# Mutating an antibody Fv against a transporter

The starting design was an antibody Fv whose heavy-chain and light-chain loops sat against a largely helical surface of a transporter. The target sequence may represent just one domain of that protein.

Target: MAINMTQTNNPLHGITLEKLLTELVEHYGWEELGYRINIRCFNQDPSIKSSLKFLRKTEWARTKVEELYIRTKK

Starting design: VH: EVQLVQSGAEVKKPGASVKVSCKASGYTFTDYFMHWVRQAPGQGLEWIGGILLLRGKTYYRRKFQGRVTMTADTSTSTVYMELSSLRSEDTAVYYCARTIDLRTGGALTLAYWGQGTLVTVSS VL: DVQVTQSPSSLSASVGDRVTITCRSSQSIKELRFPPYYSWYLHKPGKAPQLLIYDDTYRASGVPDRFSGSGSGTDFTLTISSLQPEDFATYYCLQDLSKTLTFGQGTKVEIK

A model of the two together, with the target as the first chain:
């Protein structure tokens, strides 16, 4: 069964990776985001599209992005 | 294995400049920040600045702005810190330090350190 | 620049004692655009500093579980639950606030 987006203990419920990343880019900008998560797609010709492509196939990087989102919303 | 090997000790007169090198090995040089930290005798650790190699961007503590320059040579995997207009208060051990691996650790913590370079400024 | 103040500046303790070191930032949380990160280091004479705690609370690889980090906002704490002979050293906190790294002034821990 896929993760139920209405589960109360999931701090990321109801948000797609695309929306999550878009909100982080709006909040930090690419330079600060790339400072905090030093990966190439955030630091060299960054875009939402190229970053999503990398994050969807790279679990540790996606985890770091999700952790930053949670820390930012506190 | 990550290794940071620094250049040897220096003795300088007030008003001179010093350039300390830090040669990196055991990792992809451009994927990490390199920072410089010093410790004067009887004093605590003091951050000087850092270089984000992926962007080629430097960040300096305001106290050192205008006196410090950090550069890198990717062909030799070496970072340099040059401090100008030296004073006796600049006598310290200077360390280079690389940030932690993002896969295993958090953002911008100093996980790997060079052996230190003593710079002595005396009249 | 932000000031980061450690307390105490030094302490003497016996093997087996619980030791607590506090790190306080001069900036309030309400003034912060971006959340800071804190880390803790151990430094012995003649050796390079050693990372103990990163991202406020996580132990670095190989660090014994008697070391723990805690805190929130502007106040962060390193705790050594049962001091061992090898733990005498100077301890530093480090704040990373949006490309500015600030060390506390250090805490020297001496074994009685």
């Amino acid at each position: 069964m896929a993760i139920n987006m209405t589960q109360t203990n999931n701090p990321l419920h109801g948000i797609t990776l695309e929306k999550l990343l878009t909100e982080l880019v709006e909040h930090y900008g690419w330079e600060e985001l790339g400072y905090r998560i030093n990966i190439r797609c955030f630091n060299q010709d960054p875009s939402i599209k190229s970053s999503l492509k990398f994050l969807r196939k790279t679990e540790w990087a996606r985890t770091k992005v999700e952790e930053l989102y949670i820390r930012t919303k506190k | 294995e990550v290794q940071l090997v620094q250049s040897g000790a220096e003795v300088k007169k007030p008003g001179a400049s010093v350039k300390v090198s830090c040669k990196a090995s055991g990792y992809t040089f451009t994927d990490y920040f390199m920072h410089w930290v010093r410790q004067a005798p009887g004093q605590g650790l003091e951050w000087i600045g850092g270089i984000l190699l992926l962007r080629g961007k430097t960040y300096y503590r305001r106290k050192f702005q205008g006196r410090v320059t950090m550069t890198a040579d990717t062909s030799t995997s070496t970072v340099y810190m040059e401090l100008s207009s030296l004073r006796s208060e600049d006598t310290a051990v200077y360390y280079c330090a690389r940030t932690i691996d993002l896969r295993t650790g958090g953002a911008l913590t100093l996980a790997y350190w060079g052996q230190g370079t003593l710079v002595t400024v005396s009249s | 620049d932000v000031q980061v103040t450690q307390s105490p500046s030094s302490l003497s303790a016996s093997v087996g004692d619980r030791v607590t070191i506090t790190c306080r930032s001069s900036q309030s949380i309400k003034e912060l655009r971006f959340p800071p990160y804190y880390s803790w280091y151990l430094h012995k004479p003649g050796k390079a500093p050693q990372l103990l705690i990163y991202d406020d609370t996580y132990r670095a690889s190989g660090v014994p579980d008697r070391f723990s980090g805690s805190g929130s906002g502007t106040d962060f704490t390193l705790t050594i639950s049962s001091l061992q002979p090898e733990d005498f050293a100077t301890y530093y906190c480090l704040q990373d606030l949006s490309k500015t790294l600030t060390f506390g002034q250090g805490t020297k821990v001496e074994i009685k």

All structures and outcomes here came from computational prediction, and none was measured in an experiment. Residues are numbered sequentially along each chain.

Heavy-chain CDR-H1 and CDR-H2 gathered around the target stretch from N38 to Q44, where heavy-chain D31 formed a salt bridge with target R40. CDR-H3 reached target W60 and K64. Light-chain CDR-L1 lay across target H27, Y28, E32 and R71, and both chains met at target Y35. Each step was compared with the parent, the best design up to that point.

## 1. Heavy-chain positions 103 and 108

Two heavy-chain mutations, R to K at position 103 and L to Y at position 108, together left the ranking about the same. Lysine rested against target W60 as arginine had, while tyrosine lost leucine's contact with target Y35. Neither mutation was kept.

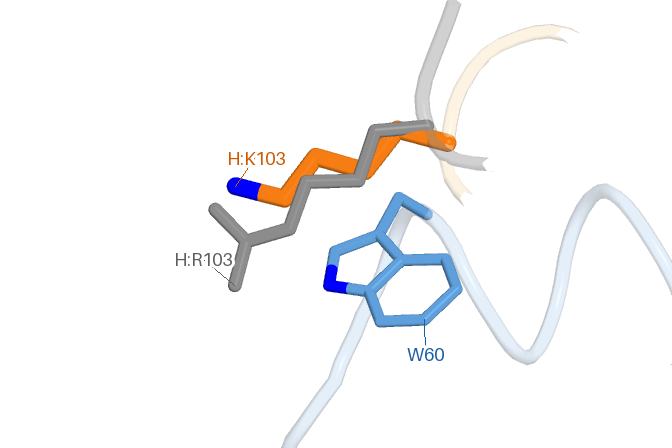
Heavy-chain R to K at position 103 beside target W60, with the old side chain gray, the new one orange and the target blue. Here and below, any dashes link polar atoms that lie close in one sampled model; the description keeps to bonds found in a majority of the models.

## 2. Heavy-chain position 108

Alone, heavy-chain L to Y at position 108 also ranked level with the parent. This time the ring lay against target Y35 and reached R36 as well, but the broader contact brought no predicted benefit, and leucine stayed.

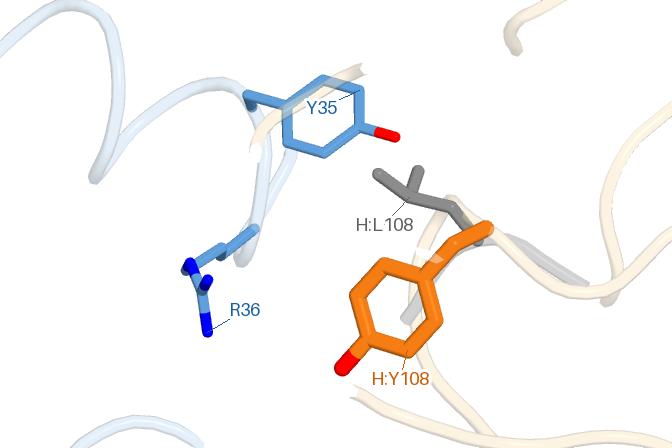
Heavy-chain L to Y at position 108, with target Y35 and R36.

## 3. Heavy-chain position 28

With heavy-chain T to P at position 28, the design was predicted to bind about as well as before. Proline restricts the backbone, but neither residue made lasting contact with the target. The parent was retained.

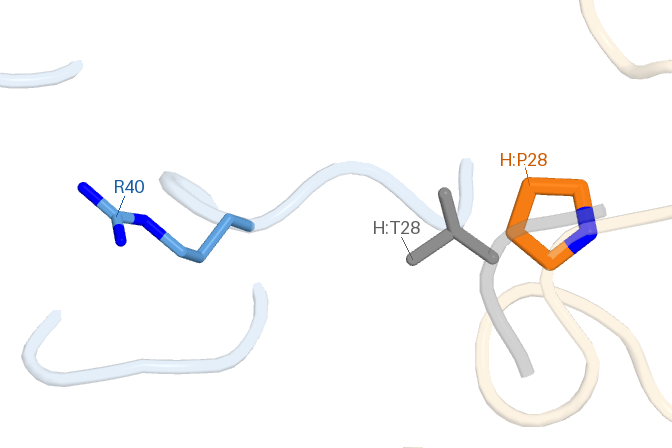
Heavy-chain T to P at position 28, with target R40.

## 4. Light-chain position 98

Light-chain S to T at position 98 made little difference to the ranking and was dropped. Threonine also carries a hydroxyl, yet it did not reproduce serine's hydrogen bond to target E32, suggesting that this bond was dispensable.

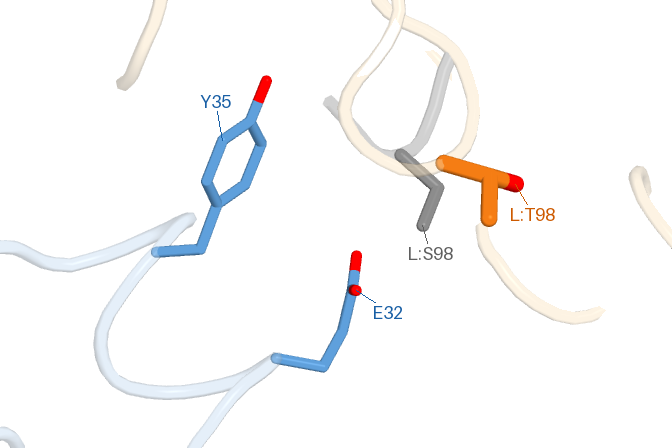
Light-chain S to T at position 98, with target E32 and Y35.

## 5. Light-chain position 96

Light-chain D to A at position 96 made the design more likely to bind, by the model. Aspartate had touched and hydrogen-bonded to target Y35, whereas alanine had no consistent target partner, so the contacts alone did not explain the gain. Stripping water from a carboxylate is costly, and the bond may not have repaid that cost. This variant became the parent.

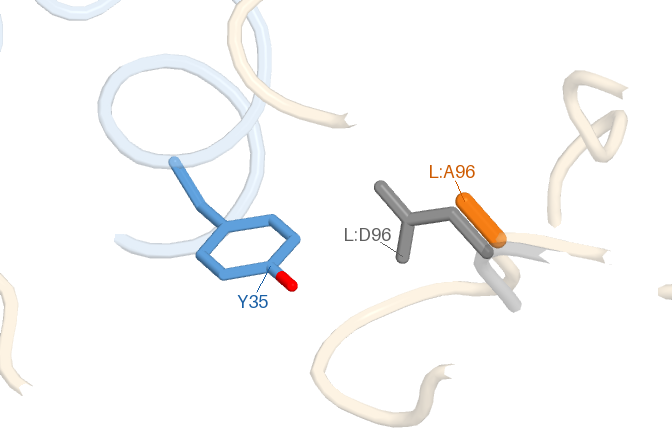
Light-chain D to A at position 96, with target Y35.

## 6. Light-chain positions 33 and 100

The light-chain pair R to K at position 33 and T to L at position 100 ranked alongside the new parent. Arginine's backbone hydrogen bond to target H27 gave way to a glancing contact, and threonine's faint contact with target Y35 disappeared. Neither mutation was carried forward.

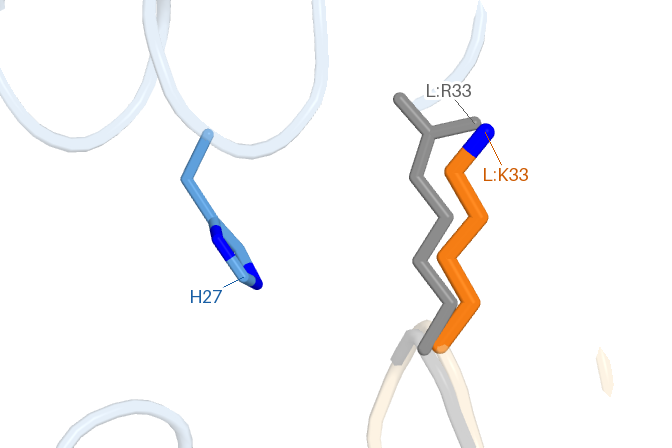
Light-chain R to K at position 33, with target H27.

## 7. Light-chain position 30

Predicted binding was essentially unchanged by light-chain K to S at position 30. Neither residue engaged the target steadily. Nearby, light-chain R33 lost its backbone hydrogen bond to target H27 at no evident cost. Lysine stayed.

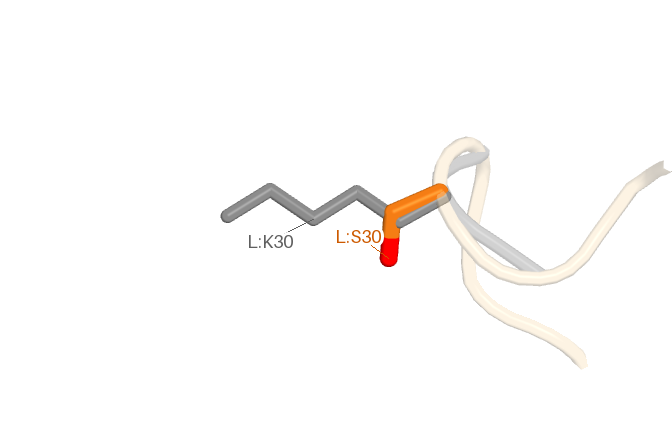
Light-chain K to S at position 30, with no target residue near enough to draw.

## 8. Heavy-chain position 105

Heavy-chain G to I at position 105 ranked worse and was discarded. Glycine had only grazed target K64, while isoleucine pressed against target E67, and the backbone of heavy-chain L102 gained a hydrogen bond to target K64. Glycine permits backbone shapes that a branched residue resists, so strain in the loop may have outweighed the added contacts.

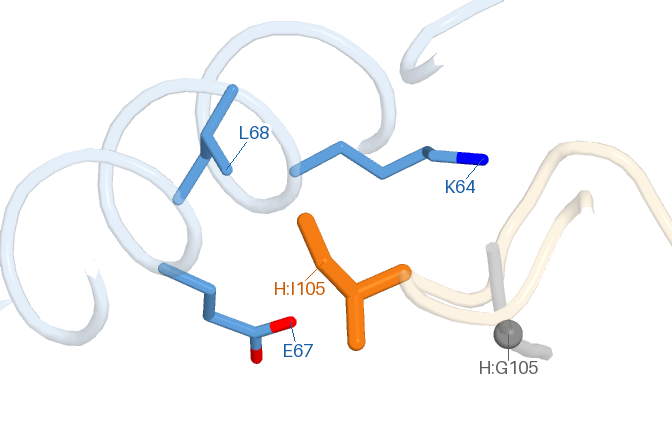
Heavy-chain G to I at position 105, with target K64, E67 and L68 and the old binder overlaid on the new pose.

## 9. Heavy-chain position 103

After heavy-chain R to V at position 103, the design was predicted to bind far worse. Arginine had lain against target W60, but valine met target I37 and K64 instead. Elsewhere, heavy-chain L102 lost its packing with target N38, and hydrogen bonds to target E31 and H27 disappeared. A short, branched side chain probably could not cover the tryptophan ring, and the wider losses suggested a shift in how the Fv sat. Arginine was retained.

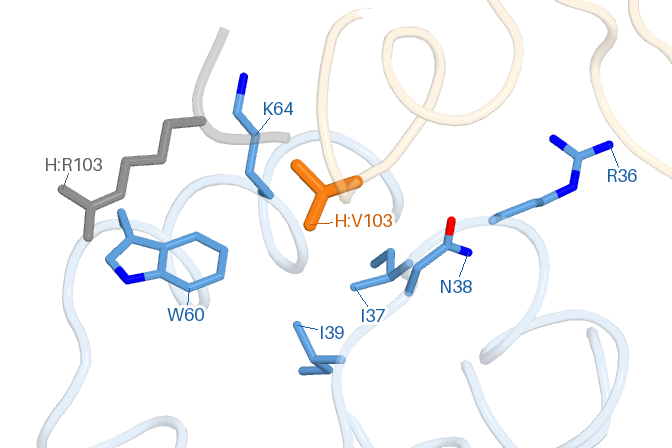
Heavy-chain R to V at position 103, with target I37, N38, W60 and K64 and the old binder overlaid on the new pose.

## 10. Light-chain position 34

Light-chain F to Y at position 34 left the design about as likely to bind, by the model. Both rings nestled against target H27, Y28 and E32, so the extra hydroxyl apparently offered little. Phenylalanine remained.

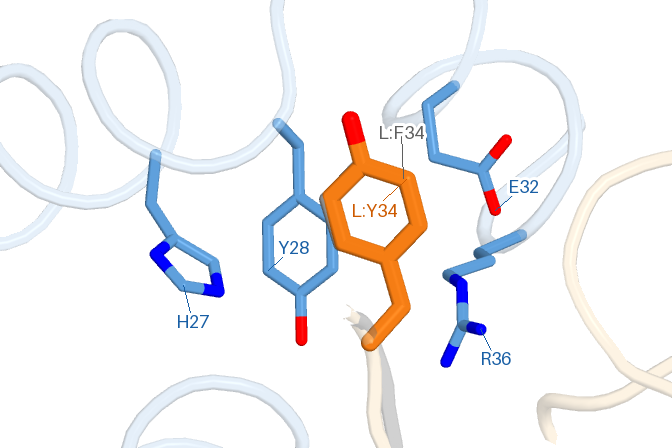
Light-chain F to Y at position 34, with target H27, Y28, E32 and R36.

## 11. Heavy-chain position 52

Heavy-chain L to Q at position 52 ranked better. Leucine had merely brushed target N38 and N43. Glutamine hydrogen-bonded to both and to the backbone of target G34. Its amide can donate and accept hydrogen bonds, which probably suited this polar patch better than a hydrocarbon did. The gain came although heavy-chain R55 and Y59 lost their hydrogen bonds to target N43 and E31, respectively. The new parent carried heavy-chain Q52 along with light-chain A96.

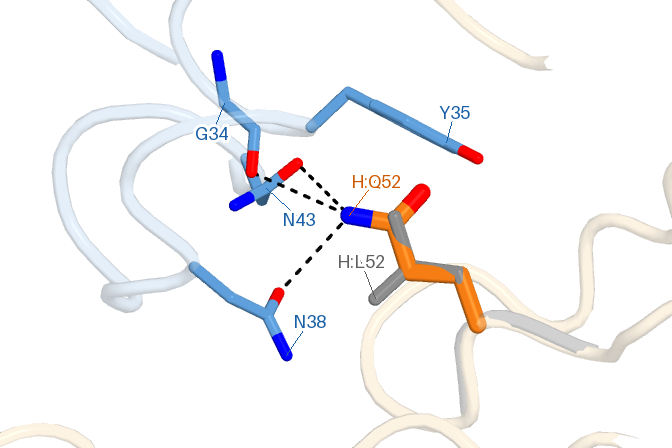
Heavy-chain L to Q at position 52, with target G34, Y35, N38 and N43.

## 12. Heavy-chain position 55

The ranking held steady with heavy-chain R to K at position 55. Lysine preserved the packing against target N43 but not arginine's salt bridge to target E31. Heavy-chain K57 paired with that glutamate instead, perhaps compensating. The mutation was not kept.

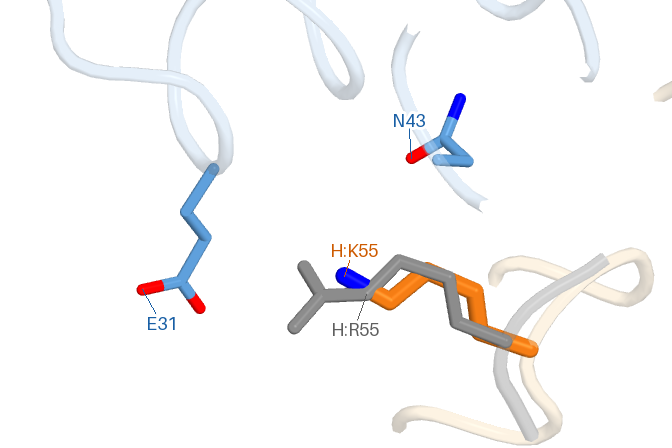
Heavy-chain R to K at position 55, with target E31 and N43.

## 13. Heavy-chain position 102

Heavy-chain L to T at position 102 was predicted to bind much like the parent, which stayed in place. Leucine had spanned target N38 and W60. The smaller threonine reached only the tryptophan, and that seemed sufficient.

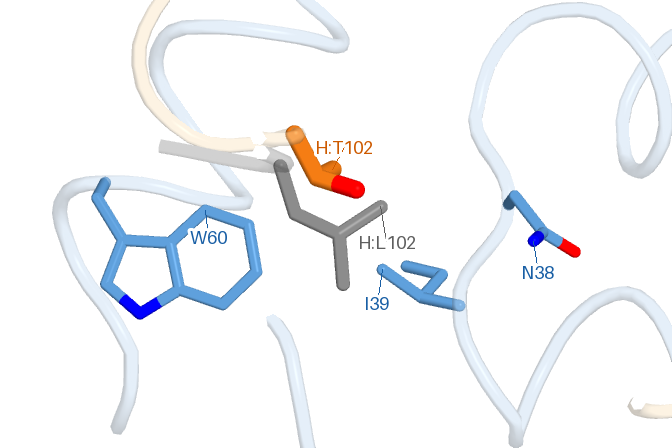
Heavy-chain L to T at position 102, with target N38, I39 and W60.

## 14. Heavy-chain position 104

Changing heavy-chain T to I at position 104 had no clear effect on rank. Both residues hydrogen-bonded to target K64 through their backbone, which may explain why the side chain mattered little. Threonine stayed.

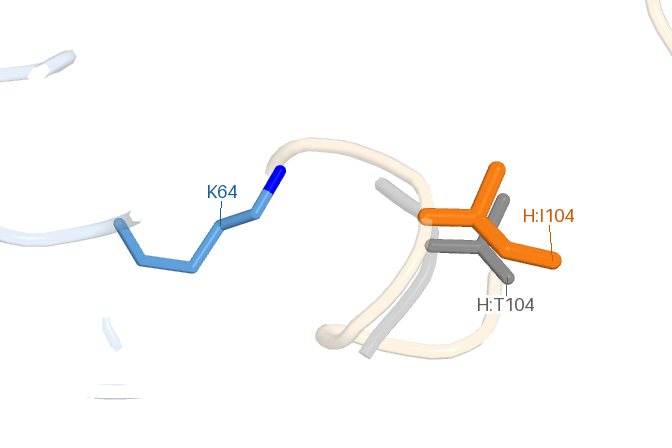
Heavy-chain T to I at position 104, with target K64.

## 15. Heavy-chain position 108

Heavy-chain L to M at position 108 ranked about the same and was set aside. Methionine kept the contact with target Y35 and extended to R36, but heavy-chain A107 lost its own packing against that arginine, possibly an even exchange.

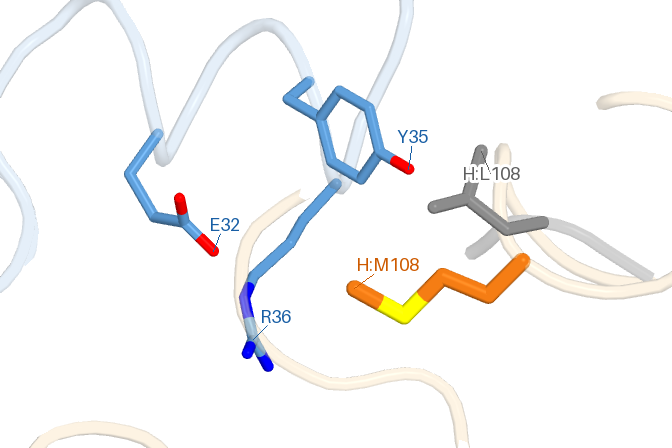
Heavy-chain L to M at position 108, with target E32, Y35 and R36.

## 16. Heavy-chain position 106

With heavy-chain G to P at position 106, predicted binding hardly moved. Glycine's slight contacts with target R36 and K64 vanished, while heavy-chain R103 gained a backbone hydrogen bond to target K64 and light-chain D55 a salt bridge to target R71. The parent was unchanged.

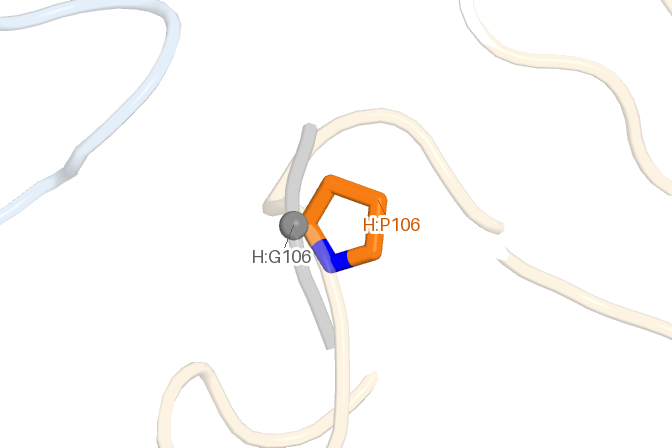
Heavy-chain G to P at position 106, with no target residue near enough to draw.

## 17. Heavy-chain positions 54 and 103

Combining heavy-chain L to V at position 54 with R to H at position 103 gave a similar rank, and neither was adopted. Valine still met target R40, N43 and Q44 but fell short of N38 and I39. Histidine maintained the contact with target W60, supporting the idea that its loss had mattered in step 9.

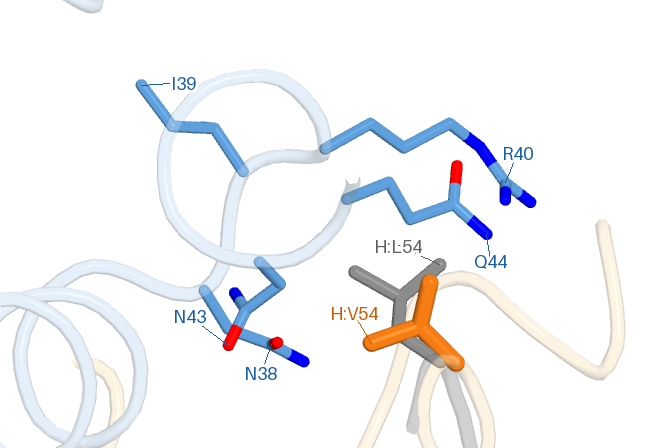
Heavy-chain L to V at position 54, with target N38, I39, R40, N43 and Q44.

## 18. Heavy-chain positions 33 and 106

With heavy-chain F to N at position 33 and G to S at position 106, the design was predicted to bind better. Phenylalanine had leaned on target Y35 and N38, whereas asparagine hydrogen-bonded to N38. Serine, like glycine, only skimmed target R36 and K64. Heavy-chain Q52 now packed against target Y35, and heavy-chain R55 hydrogen-bonded to target N43 and the backbone of F42. A fuller polar network was a plausible cause, but neither mutation was tested alone, so neither could take the credit. Both were kept.

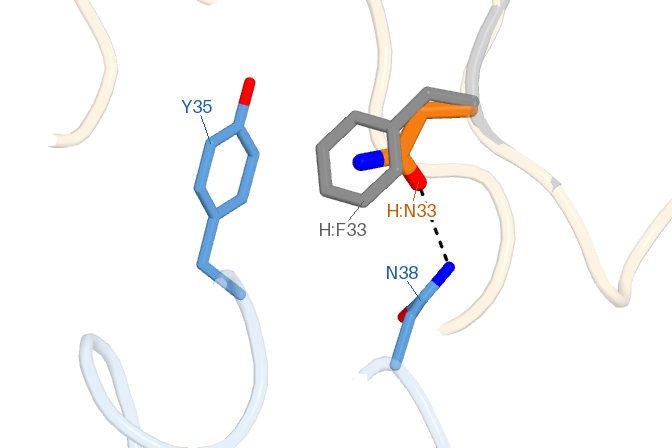
Heavy-chain F to N at position 33, with target Y35 and N38.

## The final design and what the target wants

The best design came from step 18 and combined light-chain A96 with heavy-chain N33, Q52 and S106. It ranked far better than the start, and its interface was predicted with confidence.

Final design: VH: EVQLVQSGAEVKKPGASVKVSCKASGYTFTDYNMHWVRQAPGQGLEWIGGIQLLRGKTYYRRKFQGRVTMTADTSTSTVYMELSSLRSEDTAVYYCARTIDLRTGSALTLAYWGQGTLVTVSS VL: DVQVTQSPSSLSASVGDRVTITCRSSQSIKELRFPPYYSWYLHKPGKAPQLLIYDDTYRASGVPDRFSGSGSGTDFTLTISSLQPEDFATYYCLQALSKTLTFGQGTKVEIK

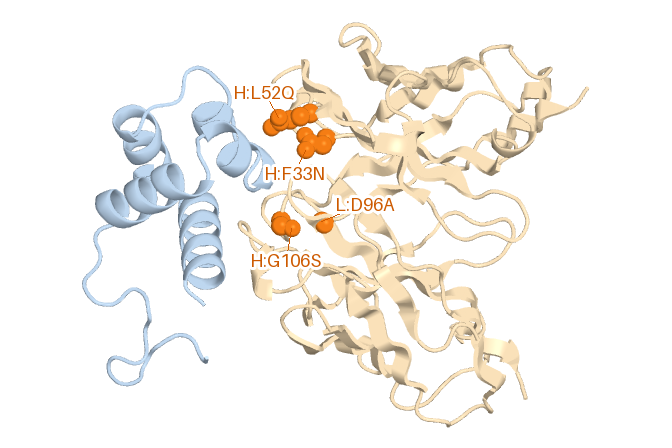
The final complex, with the target pale blue, the binder pale orange and side chains that differ from the start as orange spheres.

The predictions favored hydrogen-bonding partners for target N38 and N43, most clearly glutamine at heavy-chain position 52. Heavy-chain N33 was supported only together with S106. Around this polar center, heavy-chain L54 supplied nonpolar packing, and the ring of light-chain F34 covered target H27, Y28 and E32. Opposite charges paired heavy-chain D31 with target R40, light-chain D56 with target R71, and light-chain K99 with target E32, although none of these binder residues was varied.

At heavy-chain position 103, the predictions favored a long or flat side chain able to lie against target W60: arginine served, as did lysine and histidine in double mutants. Beside target Y35, they preferred small, neutral alanine to aspartate at light-chain position 96. They weighed against leucine at heavy-chain position 52, isoleucine at 105 and especially valine at 103, and gave no reward for extra reach at 108.